Fitting a minibinder to a bacterial DUF3303 protein

An exposed strand beside a helix poses a double chemical problem: its backbone needs hydrogen-bond partners at the right distance and angle, while the neighbouring side chains need a complementary surface to replace the water around them. A bacterial DUF3303 domain-containing protein presented such a site to a 75-residue minibinder. Nothing was measured; all structures and outcomes here were computed predictions.

Target sequence: MRFHATLTHAPESCPGPRGGPPVTDWPARAAEVGIELISAVQCQMSHSQFFVVETDEYAKLHEFFVPFQGISTAEFTPVRDLMAL

Starting binder: SIKELIEKAYEVAKDEYGISESEFPKDYDLEDFSLELDNNSNLFDLFIRIGDFEFIFRFKADDIDTMTITKRYLQ

Computed backbone of the complex, before any changes:
């Protein structure tokens, strides 16, 4: 099942002066968890990160974002790939 | 699995609100469900819309048997 994920960080968790983001190599993180990462993008203006992932396991959704514990809330919405023709 | 999650949610909805199987979406056809993870508390919220109501199924990420349900009016 494919999910669009929105990560919104807590106000006190702004990146930069805190020594960098919790994840620096998203493809490596996806391989570590065993999740298919299709897209990972960031909007600095809204303090948000957006992901497209493929998994049938909600436990892997939890594991994938463990590095953001205490930092962010993740919202997952089932989606379809409109470009898959 | 997402299938096991949806099956658990149906069990809870049936037990707490008498939701019938025909009223409850199946996991393969769900376009009205979403998940939210609070990484601070490690709680999932599963949101399912049935009729004019939204049902919120809250559970610990590592213990699906902690699932509780609340019901709210969508409008």
């Amino acid at each position: 099942m494919r999910f669009h994920a929105t990560l919104t960080h807590a106000p006190e968790s702004c990146p930069g002066p805190r020594g960098g983001p919790p994840v620096t190599d998203w493809p490596a993180r996806a391989a570590e968890v065993g999740i298919e990462l299709i897209s990972a993008v960031q909007c600095q203006m809204s303090h948000s990160q957006f992901f497209v992932v493929e998994t049938d396991e909600y436990a892997k959704l939890h594991e994938f974002f463990v590095p953001f514990q205490g930092i962010s809330t993740a919202e997952f919405t089932p989606v379809r790939d409109l470009m898959a023709l | 699995s997402i299938k096991e999650l949806i099956e658990k949610a149906y069990e809870v909805a049936k037990d707490e609100y008498g939701i019938s199987e025909s009223e409850f979406p199946k996991d393969y056809d769900l376009e009205d469900f979403s998940l939210e993870l609070d990484n601070n508390s490690n709680l999932f919220d599963l949101f399912i819309r049935i009729g004019d109501f939204e049902f919120i199924f809250r559970f610990k990420a590592d213990d699906i048997d902690t699932m509780t349900i609340t019901k709210r009016y969508l409008q």

In the starting model, binder Leu35 and Leu37 paired their backbones with target Phe76 and Ala74, while binder Ile2, Leu5, Phe44, Phe59 and Ile64 gathered around target Tyr58. Each variant carried swaps in the binder and was compared with the baseline, the best design up to that point.

1. The first variant was D27P+N39L. Both positions lay in loops, where Asp27 had no lasting target contact and Asn39 touched target Phe68 and Gln69. The variant was predicted to be a better binder than the start and became the baseline. Leu39 rested against target Phe65, Phe68 and Ser72 and formed backbone hydrogen bonds with Gly70 and Ser72. Covering aromatic rings with a nonpolar side chain probably helped, though Pro27, still off the interface, may have stiffened its loop.

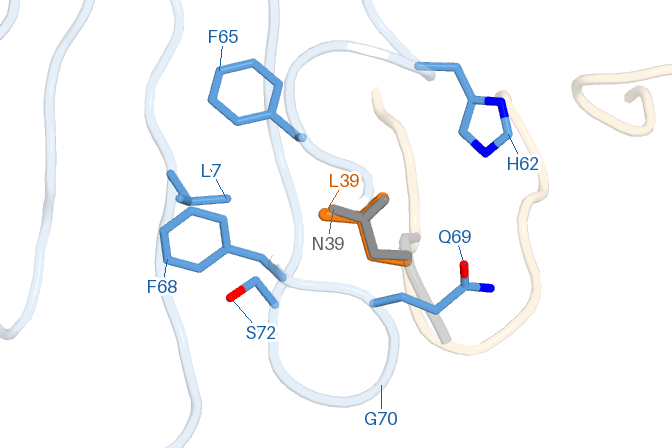
N39L, with the old side chain gray, the new one orange, and target residues including Phe65, Phe68 and Ser72 blue. Here and below, any dashes link polar atoms that lie close in one sampled model; a bond that most other predictions lack is treated as absent in the text.

2. F33W+E36K altered the first strand, where Phe33 met target Met1, Phe3 and Pro78, and Glu36 met target Thr73. The predicted call: better, so both swaps were carried forward. The new residues kept the same partners. The larger indole may have covered its patch more fully, or lysine may have suited nearby target Glu75; the effects were not separated.

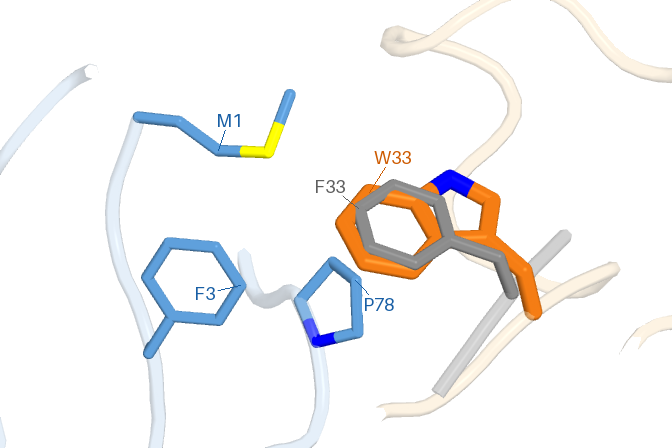
F33W beside target Met1, Phe3 and Pro78.

3. L37F+I64E replaced strand residue Leu37, which touched target His62 and paired with Ala74, and loop residue Ile64, which touched target Tyr58. If these swaps were made, binding would be expected to suffer severely. The model could not place the binder reliably. Crowding at the paired strand and a charge in a nonpolar cluster were both plausible causes.

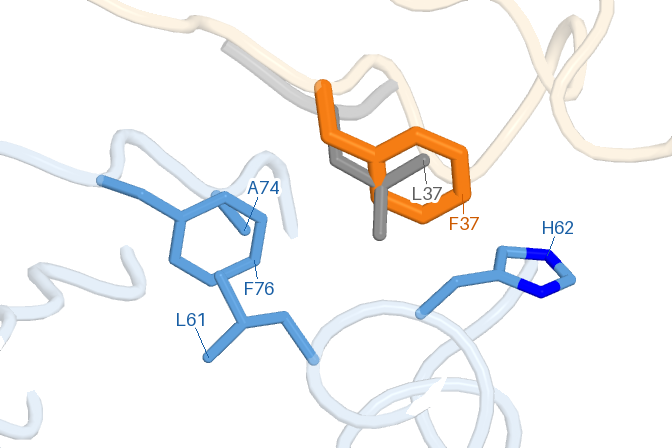
L37F among target Leu61, His62, Ala74 and Phe76.

4. L35Y+L39M changed the leucine paired with target Phe76 and the leucine against target Phe65 and Phe68. The variant was modelled as a far worse binder than the baseline. Tyr35 kept its pairing and reached target Phe3, which binder Trp33 lost, while Met39 lacked the backbone bonds to target Gln69, Gly70 and Ser72. The longer side chains may have displaced the strand and loop.

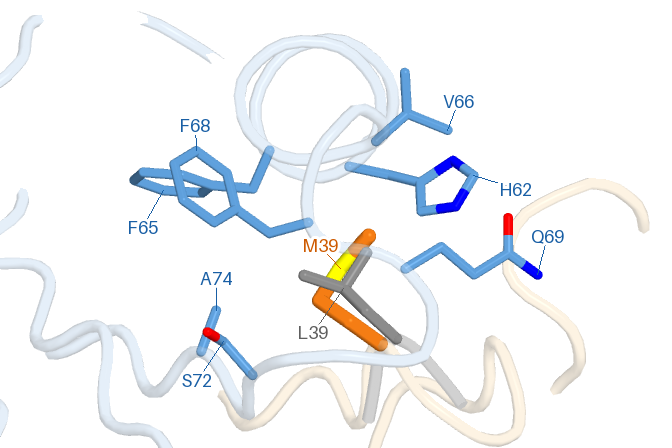
L39M with target His62, Phe65, Val66, Gln69 and Ser72.

5. In D38L+N40S, the original Asp38 only grazed target Ser72 and Thr73 from the strand, and Asn40 met target Gly70 from the loop. The computed call: worse. Leu38 gained no real contact and Ser40 stayed on Gly70, but binder Leu39 lost its backbone bonds to target Gln69 and Gly70. This suggested that neighbouring residues helped shape the loop.

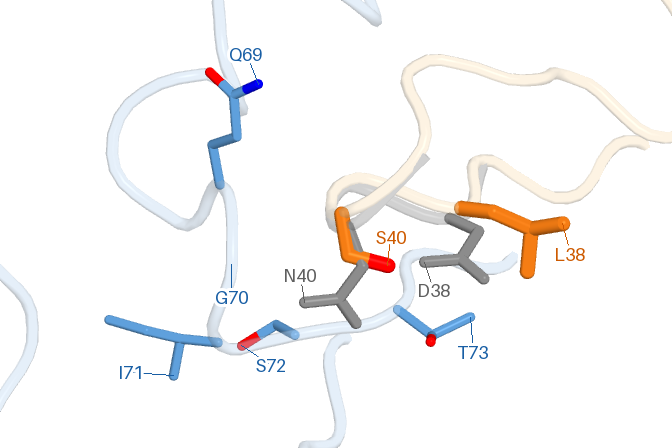
D38L+N40S along target residues Gln69 to Thr73.

6. K36L+L39F removed the lysine on target Thr73 and the leucine on target Phe65, Phe68 and Ser72. With these swaps, the model indicated, binding would be badly compromised. Leu36 met target Glu75 instead, and Phe39 reached target Val66 and Ala74 but lost the loop's backbone bonds. The ring was perhaps too bulky to let the backbones meet.

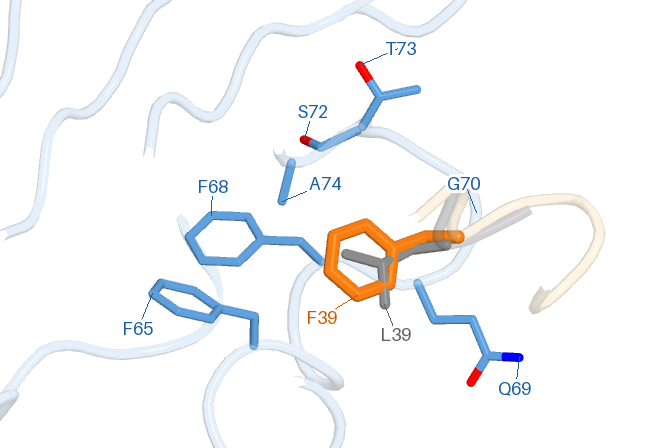
L39F near target Phe65, Phe68, Gln69 and Ala74.

7. L5A+K36A shortened Leu5, in the binder's helix against target Tyr58, and Lys36, on target Thr73. This variant was predicted to bind less well than the baseline. Ala5 still touched Tyr58, but Ala36 merely brushed the target strand, and binder Leu39 lost its bond to target Gln69. Less buried surface at either position could have been responsible.

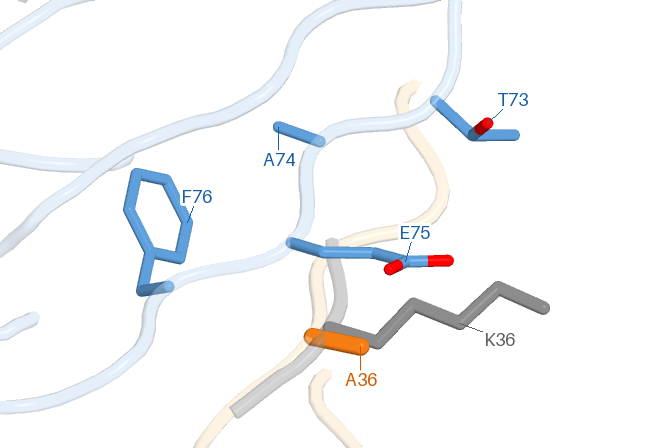
K36A opposite target Thr73, Ala74, Glu75 and Phe76.

8. L5W+L39H put rings in place of the leucine on target Tyr58 and the leucine on target Phe65 and Phe68. The predicted call: far worse. No dependable arrangement of the complex emerged. Tryptophan may have been too large, or histidine too polar and rigid, but there were no contacts to decide the matter.

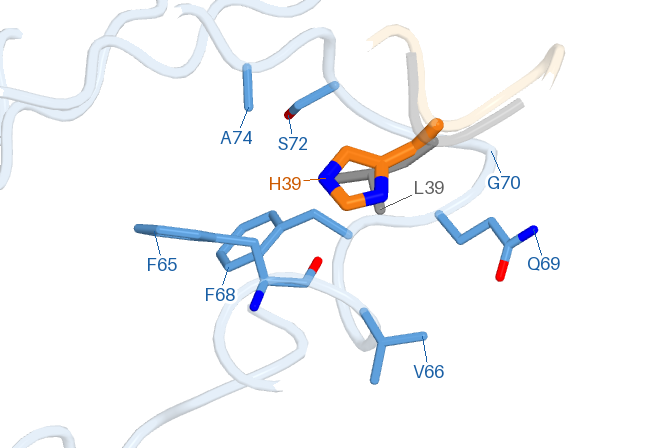
L39H with target Phe65, Val66, Phe68 and Ser72.

9. L5I+I64D changed helix and loop residues that both leaned on target Tyr58. If the pair were introduced, predicted binding would weaken. Ile5 kept the contact, whereas Asp64 held none, and binder Leu39 lost its bond to target Gln69. As in the variant containing Glu64, a carboxylate was probably a poor substitute for hydrocarbon beside the ring.

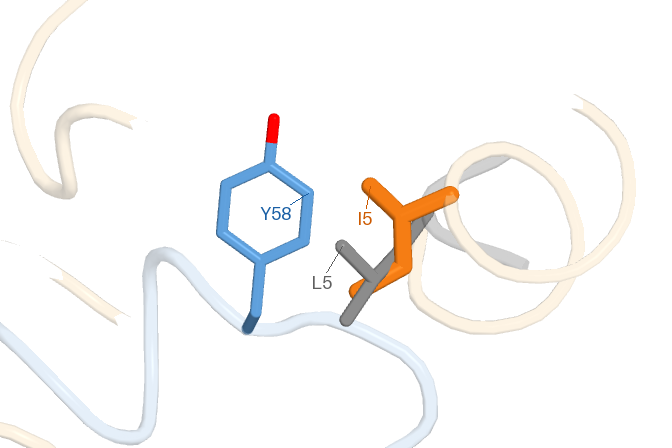
L5I next to target Tyr58.

10. L5T+A61E replaced Leu5, on target Tyr58, and loop residue Ala61, on target His62. The result was computed to be a much poorer binder than the baseline. Thr5 retained Tyr58, and Glu61 touched target Ala59 and hydrogen-bonded to His62. However, binder Leu39 lost its pairing with target Gly70 and Ser72, so the local gain may have come with a costly shift of the binder.

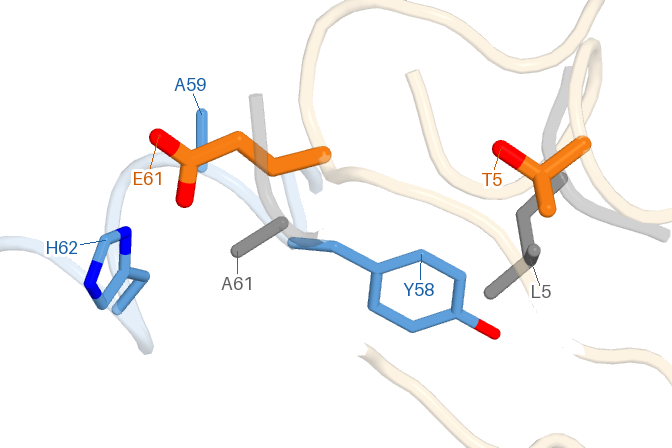
L5T+A61E with target Tyr58, Ala59 and His62.

11. D38G+F44R exchanged Asp38, at the fringe of target Ser72 and Thr73, and Phe44, which reached target Tyr58 and His62 from the second strand. The modelled call: far worse. The binder's position became too uncertain to interpret. Arginine would have brought charge into an aromatic cluster, and glycine could have loosened the first strand.

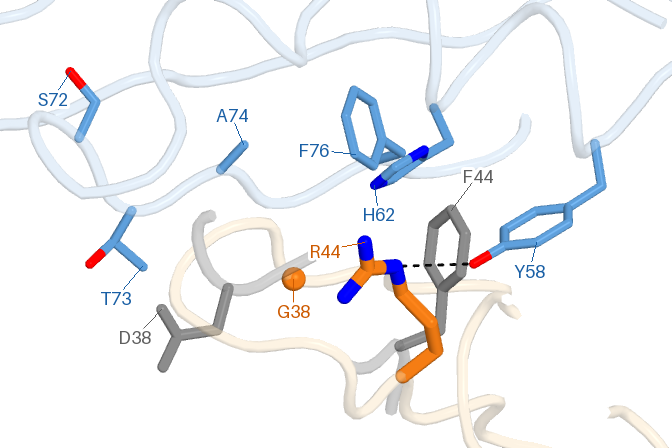
D38G+F44R with target Tyr58, His62, Ser72 and Thr73.

12. D38K+I64V reversed the charge of the lightly engaged Asp38 and trimmed the isoleucine on target Tyr58. Were these swaps made, binding would be expected to fall sharply. Lys38 only skimmed target Thr73, and Val64 scarcely reached Tyr58. Binder Lys36 gained a salt bridge to target Glu75, which apparently could not offset thinner packing and the loss of the bond from binder Leu39 to target Gln69.

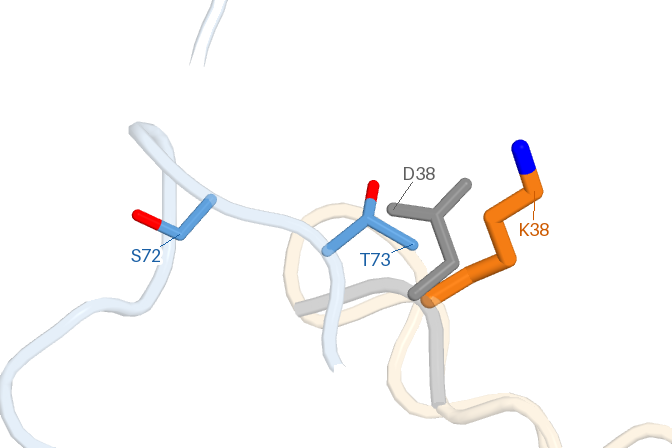
D38K beside target Ser72 and Thr73.

13. L35Y+N42M replaced Leu35, on target Phe76, and second-strand Asn42, which hydrogen-bonded to target His62 and Gln69. The variant was predicted to be a far worse binder than the baseline, and no trustworthy complex was obtained. Methionine could not have reproduced the amide's bonds, and Tyr35 had accompanied a large loss before, so either might have contributed.

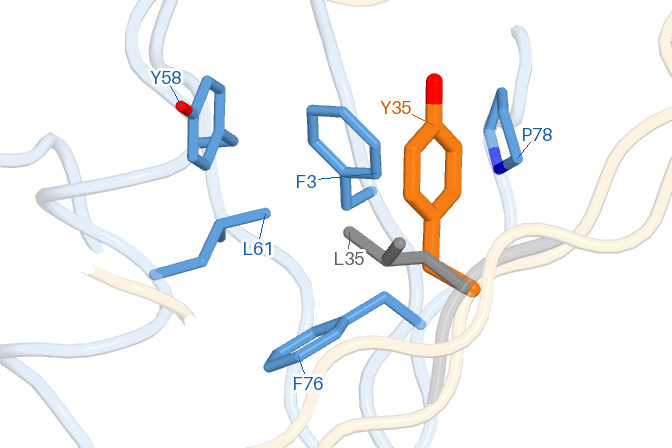
L35Y among target Phe3, Tyr58, Leu61, Phe76 and Pro78.

14. L39N+A61S put polar groups where leucine had met target Phe65 and Phe68 and alanine had met target His62. The computed call: far worse. Ser61 kept its contact, while Asn39 hydrogen-bonded to the backbone of target Phe68 and Ser72 but no longer lay against either phenylalanine. Polar bonds seemed a poor exchange for that nonpolar cover.

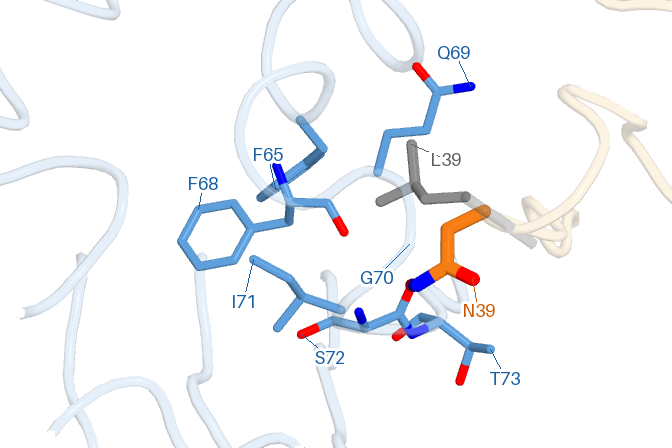
L39N near target Phe65, Phe68, Gln69 and Ser72.

15. Y28E+N40R changed loop residues Tyr28, which grazed target Met1, and Asn40, which rested on target Gly70. If these swaps were made, binding would be expected to improve, and the variant became the baseline. Glu28 had no persistent contact, Arg40 stayed on Gly70, and binder Leu30 left target Pro78 and Arg80. The contacts did not explain the gain, although attraction between Arg40 and target Glu12 was conceivable.

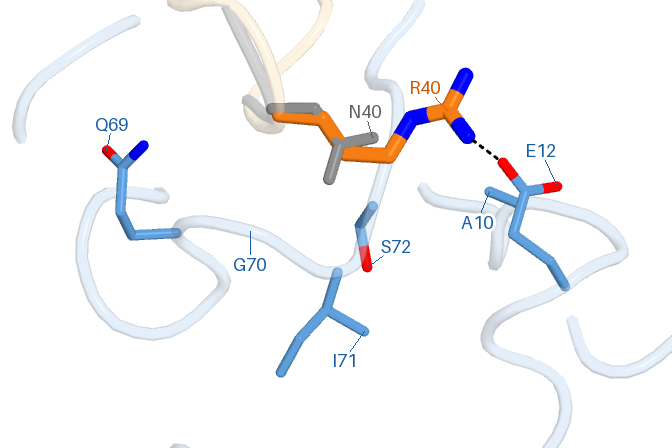
N40R with target Ala10, Glu12, Gln69, Gly70 and Ile71.

16. W33F+L39N restored starting residues in place of Trp33, on target Met1, Phe3 and Pro78, and Leu39, on target Phe65 and Phe68. The variant was modelled as a much weaker binder than the baseline. Phe33 kept the same partners. Asn39 preserved the pairing with target Gly70 and Ser72 but lost Phe65, and binder Asn42 lost its bond to target Gln69. Backbone pairing alone was apparently insufficient.

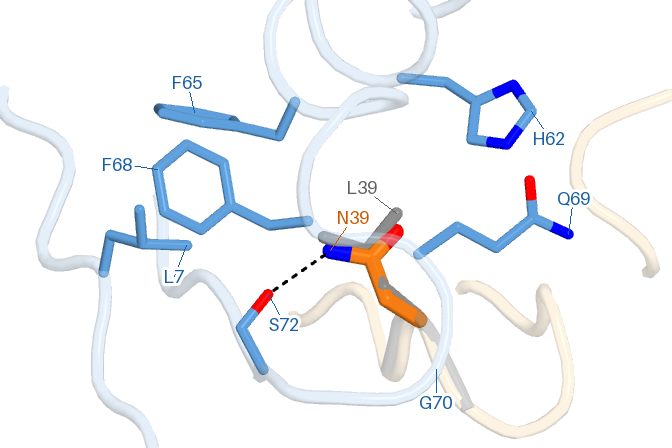
L39N with target Phe65, Phe68, Gly70 and Ser72.

17. L39N+R40N returned asparagines to the loop where leucine covered target Phe65 and Phe68 and arginine touched target Gly70. The predicted call: far worse. Asn40 kept Gly70, but Asn39 again missed Phe65; binder Asn42 lost target Gln69, and binder Lys36 lost target Thr73. Every return to Asn39 had fared badly, which implicated that swap, though it was never made alone.

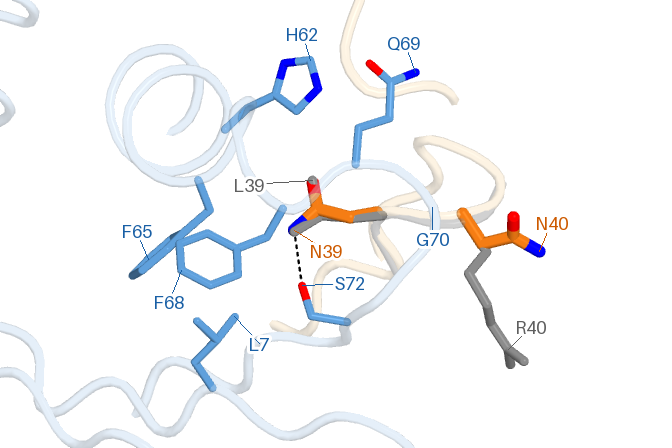
L39N+R40N beside target Phe65, Phe68, Gln69 and Gly70.

18. W33L+K36M replaced the indole on target Met1, Phe3 and Pro78 and the lysine on target Thr73. With this pair, modelled binding would be compromised. Leu33 retained only Pro78, while Met36 touched target Thr73 and Glu75. Leucine was probably too small to span the patch, and removing a positive charge near Glu75 may have added to the cost.

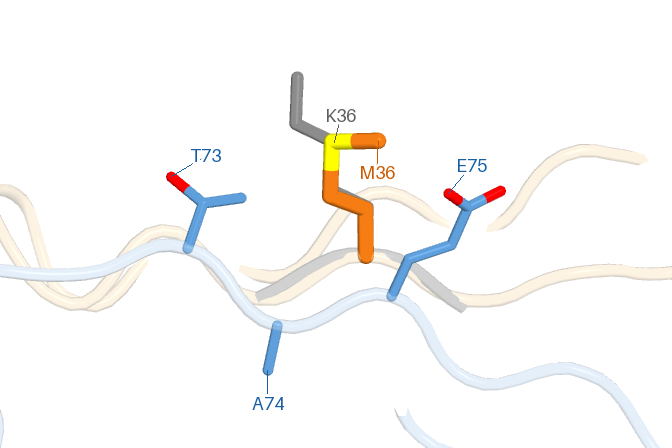
K36M opposite target Thr73, Ala74 and Glu75.

19. L5Y+R40I changed Leu5, on target Tyr58, and Arg40, on target Gly70. The variant was predicted to be a far worse binder than the baseline. Both new residues kept those partners, but binder Ile64 lost Tyr58 as binder Leu35 gained it. Tyrosine may have rearranged the cluster, while β-branched Ile40 may have strained the loop.

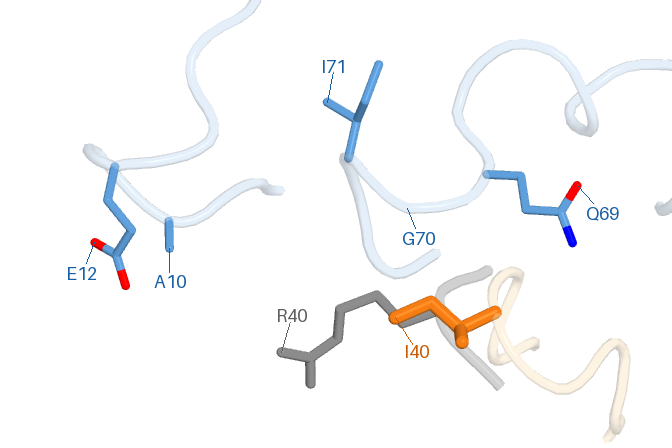
R40I near target Ala10, Glu12 and Gly70.

The best design was variant 15, which carried D27P+Y28E+F33W+E36K+N39L+N40R and was predicted to bind far better than the start.

Final binder: SIKELIEKAYEVAKDEYGISESEFPKPEDLEDWSLKLDLRSNLFDLFIRIGDFEFIFRFKADDIDTMTITKRYLQ

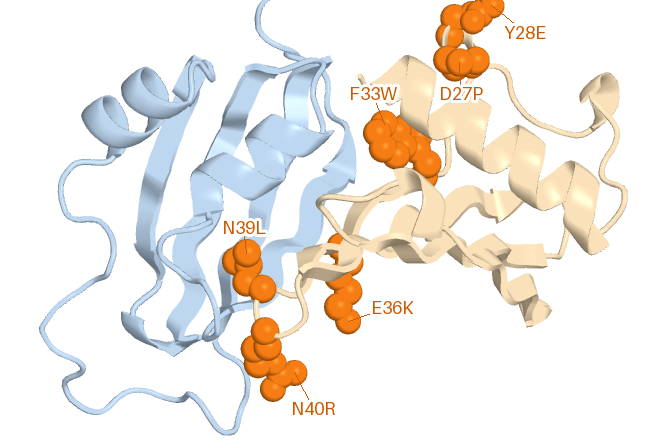
The whole final complex, with the target pale blue, the binder pale orange, and side chains that differ from the start as orange spheres.

For this target, the predictions favored a binder whose backbone paired through positions 35, 37 and 39 with target Phe76, Ala74, Ser72 and Gly70. Leucine was preferred at each, with the fullest evidence at 39, against target Phe65 and Phe68. They also favored a broad aromatic at 33 over target Met1, Phe3 and Pro78, and a nonpolar cluster of binder Ile2, Leu5, Phe44, Phe59 and Ile64 around target Tyr58. At the margins, the best binder kept a hydrogen-bonding amide at 42, a small residue at 61 and positive side chains at 36 and 40.

Because swaps came in pairs, these individual preferences remained inferences. Taken together, the predictions argued against rings at 5, 35, 37 or 39, a polar residue or methionine at 39, charged or shortened side chains around target Tyr58, and any new contact gained at the expense of backbone pairing.